User: What surface does this nanobody cover on its target, an Asp23/Gls24 family envelope stress response protein from Chloroflexota?

Target: MSETNPLGNIFVSHRAIASIAHMAAIESYGVVGLAAKNLAEDLANKIVKDPSKGVEVEFKDDGIIVDLYIIVEYGTRIKMVTSSVAENVRYQIEKWLELPVKEVNVHVRGLRISDTD

Starting nanobody: QVQLVESGGGLVQTGGSLRLSCAASGRTSDNAIMGWFRQAPGKEREFVSSINWSLELTFYANSVKGRFTISRDNAKNTVYLQMNSLKAEDTAVYYCAAAPPSQPRPYRLETFDYWGQGTQVTVSS

Structure prediction before any mutation:
């Protein structure tokens, strides 16, 4: 449960923020999906469907910090993908909620060749 | 295009419960953002709760968090507001509202394009 909310009169849950971040990340070029933060190596590339398992949100006095754990498509430039994800996540959260985002930290948990389509 | 019909209002004692319903008809209800606002006599309409079903996002005014629960029945295209532990200050006309699914800030009045006629909730001591 969030104790501090910069929106004042509106309650916004960690789950709501995580859902927006998840949407922004999977829409970004080069992202195959999200993964859990703490994985044994045999689980490192498992894509999770629940936003709360691949996104961490921390509330601060004047905004939030978001950590995402992503799986990137093989052959993409990782730094460009992570920068693009961070930019889009910040944009969508601030647009959707008028909630200041202090940091977006994007962690690459694995690489994968996407299914043919 | 969207029509909203509220029901479930009435008179209830402090500490009691009511469940409001809002049936939506029209083209866009599957992914619409749906919500509840209320207006007490002499006051401006204020946000109560909203839900974006497709993103599984729910929002609450701090004044009702923990007491009210918004939910949706996809099969009936109906949104509900379960109101528990009612207080005198919850007395108001409650309005159902709807917005396109891509609209940000689902707690602002201007986000919502469609409005119901309202249902009266009166909480007496």

Model: It covers a loop around target I10 and F11, a helix face at A16 and I20, and the stretch from K95 to E98. The binder's framework lies along the loop, CDR2 meets the helix, and CDR3 sits against that last stretch. All structures and outcomes here are computed, so experiments could disagree. Numbering is sequential along each chain, not an antibody scheme, and each round builds on the best design so far, the template.

User: Binder P104 rests on target K95 and W96, while Y107 touches target I10 and L97 and hydrogen-bonds to E98 and the L97 backbone. What's the verdict on P104Q+Y107M in CDR3?

Model: Unfavourable, with much weaker predicted binding. No reliable pose emerges. Methionine lacks tyrosine's ring and hydroxyl, and glutamine lacks proline's rigidity, so either could be responsible.

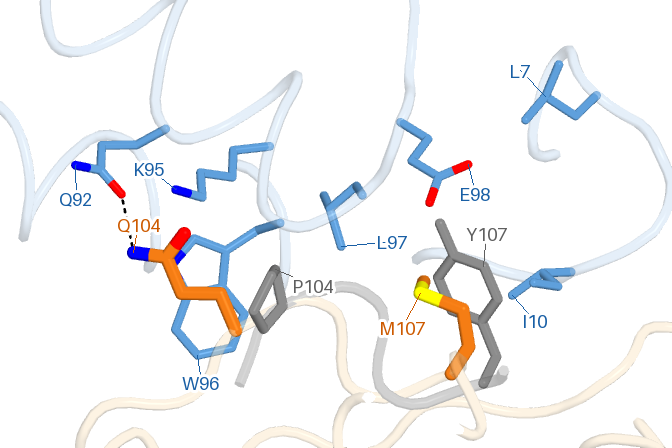
P104Q+Y107M is shown near target I10 and K95 to E98, with old side chains gray, new ones orange and target residues blue. Each close-up shows one of several predicted models, with close polar atoms joined by dashes; the text goes by what most predictions agree on, which may be fewer bonds.

User: Binder S29 in CDR1 has no stable contact, and N52 in CDR2 grazes target W96. Is S29L+N52H likely to hurt the interaction?

Model: No, it is predicted to help, and both substitutions enter the template. L29 still makes no lasting contact and H52 only brushes W96. A histidine ring might suit the neighbouring indole, but the contacts don't explain the gain.

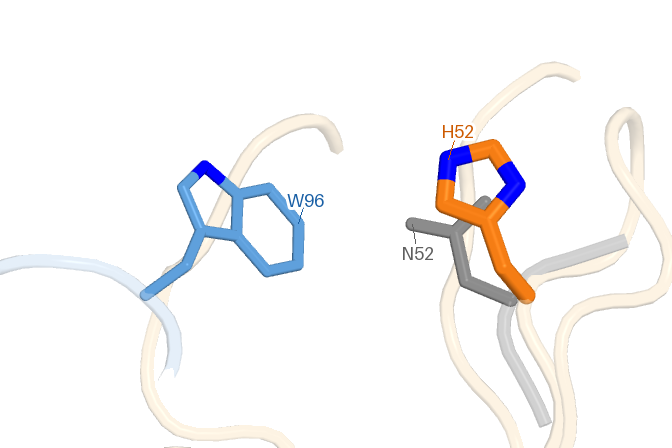
N52H is shown beside target W96.

User: Binder P106 lies against target W96, and Y107 against target I10, L97 and E98. Should I expect P106L+Y107I to leave binding intact, or change it?

Model: Expect a large change for the worse. The binder can't be placed with confidence. Isoleucine cannot form tyrosine's side-chain hydrogen bond, and losing proline may loosen CDR3, though these effects aren't separated.

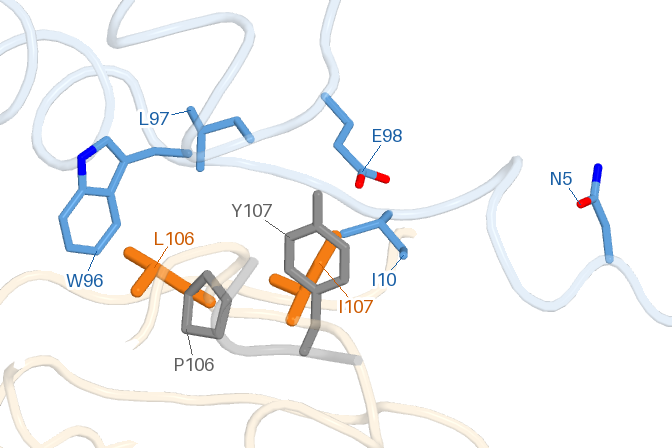
P106L+Y107I is shown with target I10, W96, L97 and E98.

User: Binder L57 in CDR2 touches target A16 and S19. In CDR3, S102 skims target W96, and R105 has a backbone hydrogen bond with W96 and a salt bridge to E98. Will L57A+S102P+R105Y let the binder engage more strongly?

Model: No, far less strongly in the prediction, with no dependable pose. Alanine offers less packing surface, proline restricts the loop, and tyrosine removes a positive charge beside E98. Any of these could contribute.

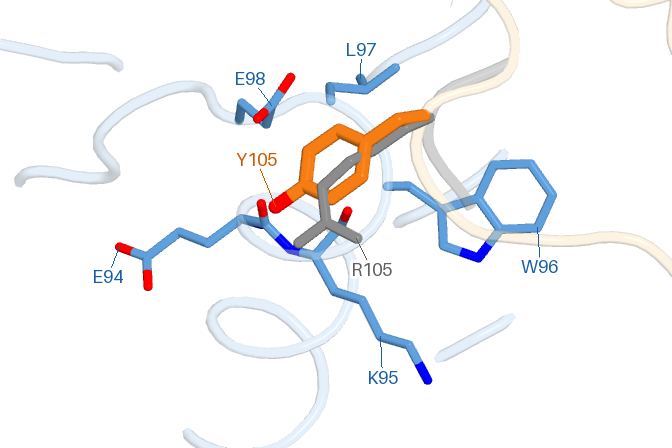
R105Y is overlaid on the template's pose near target K95, W96 and E98.

User: Binder P104 and P106 both lean on target W96, and P104 also on K95. What's the verdict on P104G+P106G?

Model: Unfavourable: computed binding falls sharply, and the pose is uncertain. Glycines probably cost both the nonpolar rings that meet the tryptophan and the stiffness that shapes CDR3.

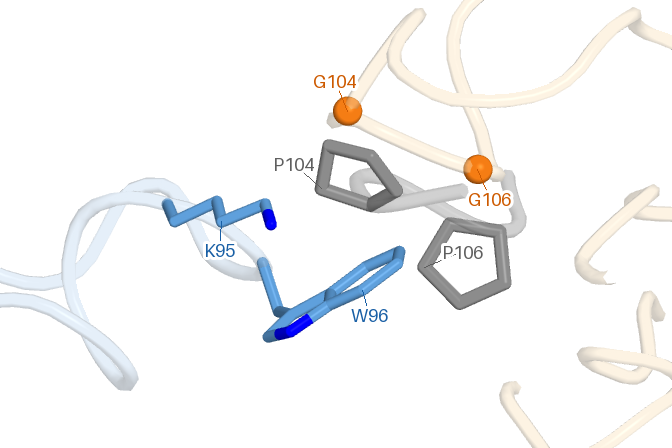
P104G+P106G is shown against target K95 and W96.

User: Binder I33 in CDR1 contacts target W96, L57 meets target A16 and S19, and R105 pairs with target E98. Could you tell me whether I33Y+L57R+R105S is likely to hurt?

Model: Yes, it is predicted to hurt badly, leaving no trustworthy pose. Tyrosine may crowd W96, arginine brings positive charge near target R15, and serine cannot form the salt bridge. The blame can't be divided among them.

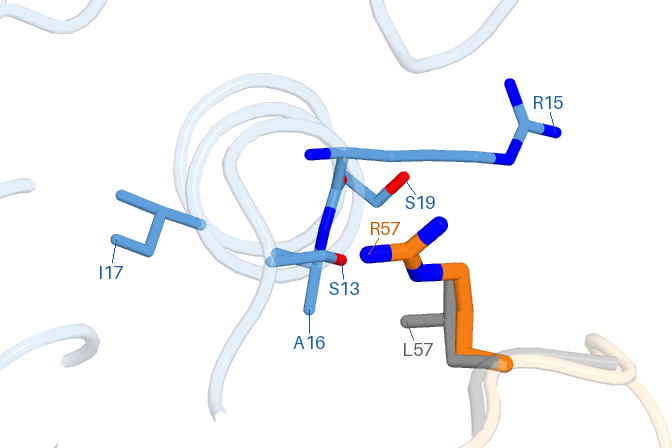
L57R is overlaid on the template's pose beside target R15, A16 and S19.

User: With binder L57 on target A16 and S19, and S102 just reaching target W96, should I expect L57V+S102N to preserve binding or change it?

Model: Change it for the better, the prediction says, so the template takes both. V57 keeps the A16 contact but not S19, and N102 lightly touches target M23 and W96. A compact hydrophobic residue may fit the helix better, but neither substitution is tested alone.

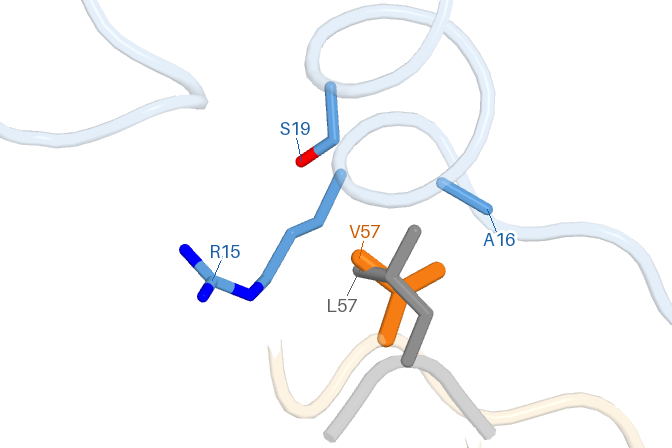
L57V is shown with target R15, A16 and S19.

User: Binder L55 in CDR2 touches target P51, and R108 in CDR3 forms a salt bridge with target E98. Will L55I+R108S strengthen engagement?

Model: No, modelled binding is far weaker, and the new contacts can't be read reliably. Losing the charge pair is a plausible cause, though isoleucine's branching could also fit poorly.

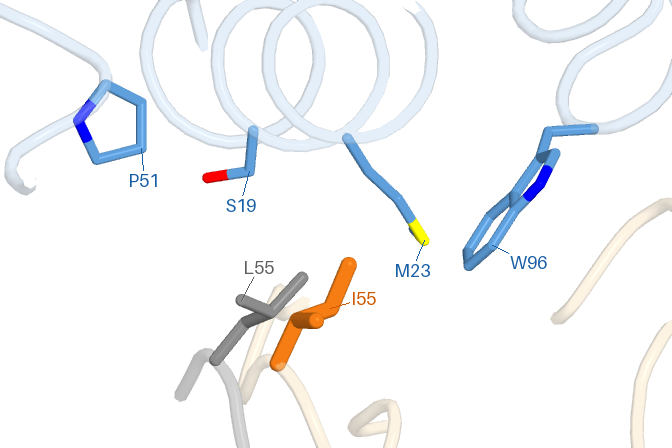
L55I is shown among target S19, M23, P51 and W96.

User: Binder T58 has no persistent contact. R105 hydrogen-bonds to the target backbone at K95 and W96, and Y107 nestles among target L7, I10, L97 and E98. What's the verdict on T58F+R105S+Y107L?

Model: Unfavourable, with a large predicted loss and no settled pose. Leucine probably cannot replace tyrosine's combination of packing and hydrogen bonding, but the other substitutions may matter too.

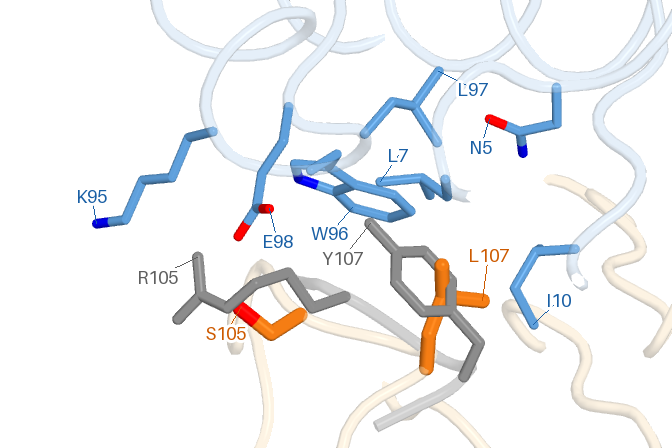
R105S+Y107L is shown near target L7, I10 and K95 to E98.

User: Binder I33 touches target W96, E56 has no steady partner, and R108 pairs with target E98. Is I33W+E56K+R108F likely to harm the interaction?

Model: Yes, severe harm is predicted, and no convincing pose remains. Phenylalanine cannot complement E98's charge, and tryptophan may be too bulky beside W96.

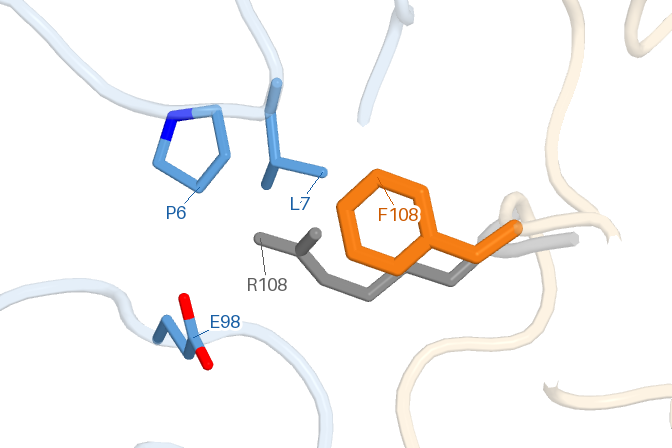
R108F is shown with target P6, L7 and E98.

User: Binder V57 sits on target A16, and P106 on target W96. Should I expect V57L+P106V to leave binding intact?

Model: No, expect it to become much worse. L57 touches target S19 instead, and V106 still meets W96. Binder H52 gains packing on W96 as I33 loses it, N62 gains a hydrogen bond to the target's F11 backbone, and R105 a salt bridge to E98. These contacts don't explain the drop. Since earlier templates tolerate L57, I suspect the loss of proline's constraint.

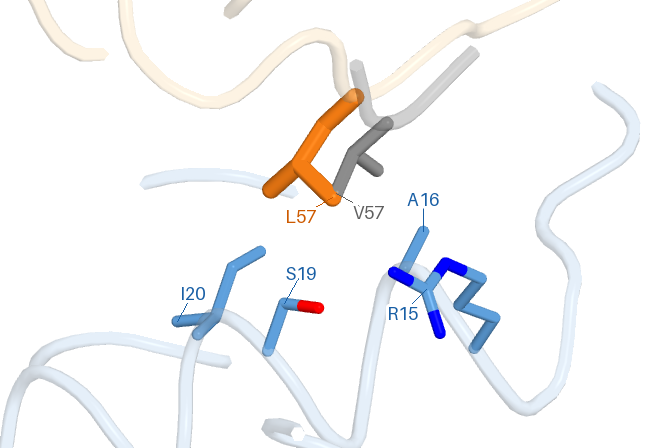
V57L is shown beside target R15, A16, S19 and I20.

User: In CDR1, I33 contacts target W96, while A32 and M34 have no regular target contact. Will A32G+I33A+M34T let the binder engage more strongly?

Model: Yes, more strongly by prediction, and all three join the template. None of the new residues holds a target contact, but binder H52 and L55 now pack against W96, and V57 reaches target R15. Trimming CDR1 may let CDR2 settle closer, though no single substitution can be credited.

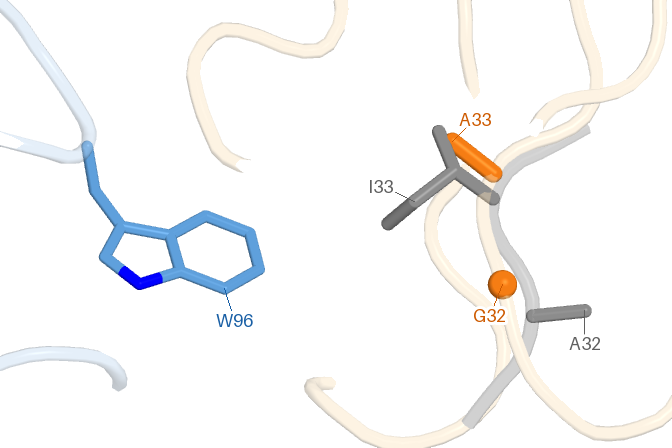
A32G+I33A is shown near target W96.

User: Binder F59 in CDR2 lies on target A16 and L97, Y107 on target L7, I10, L97 and E98, and R108 pairs with E98. What's the verdict on F59K+Y107L+R108K?

Model: Unfavourable, with far weaker computed binding and an unresolved pose. K108 keeps its charge, but both aromatic rings go, and K59 would put a charge against a nonpolar patch, which is probably costly.

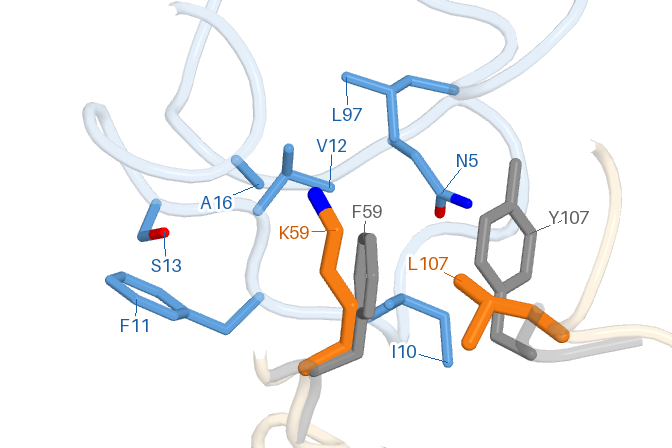
F59K+Y107L is overlaid on the template's pose near target I10, V12, A16 and L97.

User: Neither D30 in CDR1 nor P100 in CDR3 consistently touches the target. Is D30S+P100G likely to hurt?

Model: No, the predicted interaction stays about the same, and the template is kept. The replacements also lack stable contacts, which may be why this proline is dispensable.

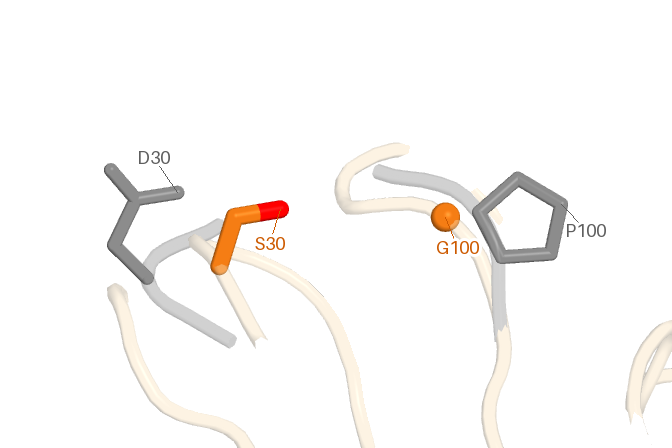
D30S+P100G is shown with no target residue close enough to draw.

User: Binder L55 rests on target M23 and W96, F59 on target A16 and L97, and N102 grazes W96. Should I expect L55M+F59P+N102M to change binding?

Model: Yes, expect it to worsen greatly. The methionines keep their predecessors' contacts, but P59 only brushes target I10, F11 and V12. Binder V57 shifts from target R15 to I20, while E56 gains a salt bridge to R15 and a backbone hydrogen bond to target S19. The likeliest cause is proline removing the aromatic packing and distorting the strand, though that isn't isolated.

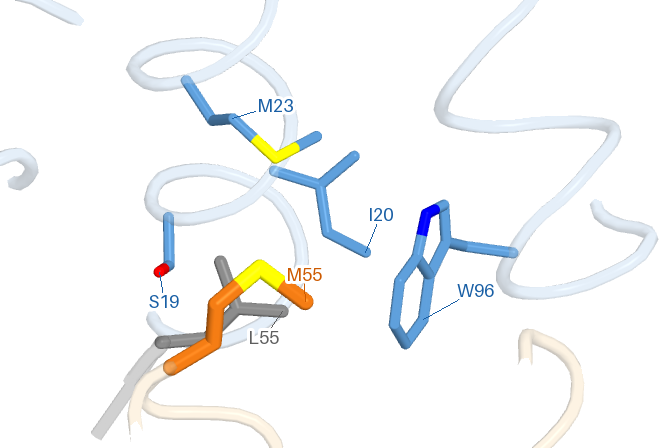
L55M is shown with target S19, I20, M23 and W96.

User: Binder P100 has no lasting contact, and Q103 only skims target W96. Will P100G+Q103R make engagement stronger?

Model: No, it is modelled as about equally strong, so the template stands. G100 finds no steady partner and R103 still just skims W96, so the added charge apparently contributes little.

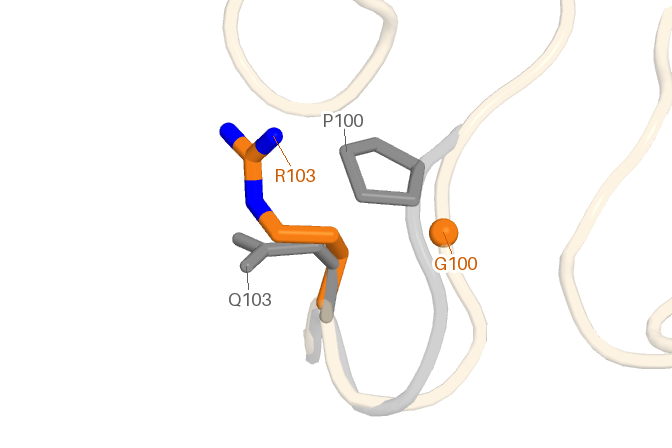
P100G+Q103R is shown without target residues, as none is near enough.

User: Binder D30 likewise lacks a stable contact. With Q103 at the edge of target W96, what's the verdict on D30S+Q103R?

Model: Neutral. Predicted binding is essentially unchanged, and neither is adopted. S30 makes no firm contact and R103 grazes W96. Binder N62 loses its hydrogen bond to the target's F11 backbone, seemingly at little cost.

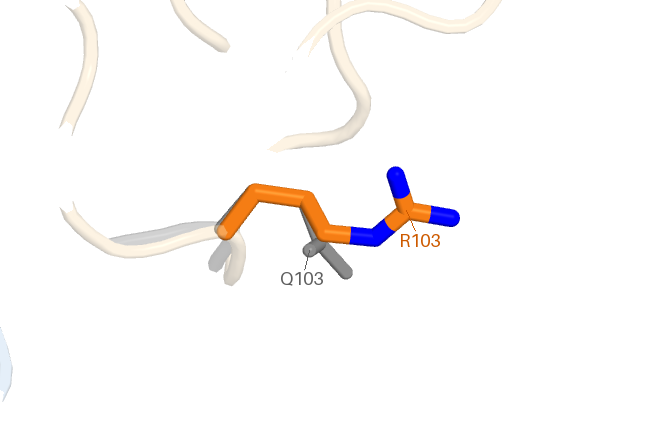
Q103R is shown with no target residue within drawing range.

User: Which design is best overall?

Model: The one carrying S29L+A32G+I33A+M34T+N52H+L57V+S102N. It is predicted to bind far better than the start, with moderate confidence in its interface.

Final nanobody: QVQLVESGGGLVQTGGSLRLSCAASGRTLDNGATGWFRQAPGKEREFVSSIHWSLEVTFYANSVKGRFTISRDNAKNTVYLQMNSLKAEDTAVYYCAAAPPNQPRPYRLETFDYWGQGTQVTVSS

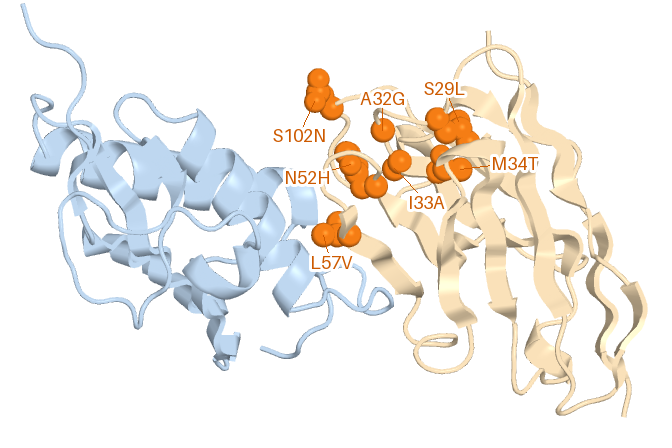
The final complex is shown with the target pale blue, the binder pale orange and side chains that differ from the start as orange spheres.

User: What does this target want from a binder?

Model: The predictions favour a CDR3 that grips target K95 to E98: tyrosine at 107 for packing and hydrogen bonding, arginines at 105 and 108 beside E98, and prolines at 104 and 106. P106 may matter mainly for shape, as it isn't among the final design's main contacts.

In CDR2 they favour aromatic F59 on target A16 and L97, compact V57 against the helix, and H52 and L55 around target W96, with a small residue at binder position 33. The framework, never varied here, holds the target's N9 to F11 loop through packing by F47 and K65 and backbone hydrogen bonds from Y60 and N62.

Binder positions 30, 100 and 103 tolerate the substitutions tried. The predictions disfavour designs that remove the aromatics at 59 or 107, replace those CDR3 arginines or prolines, or add bulk at 33. Because every round combines substitutions, each single-position preference remains an inference.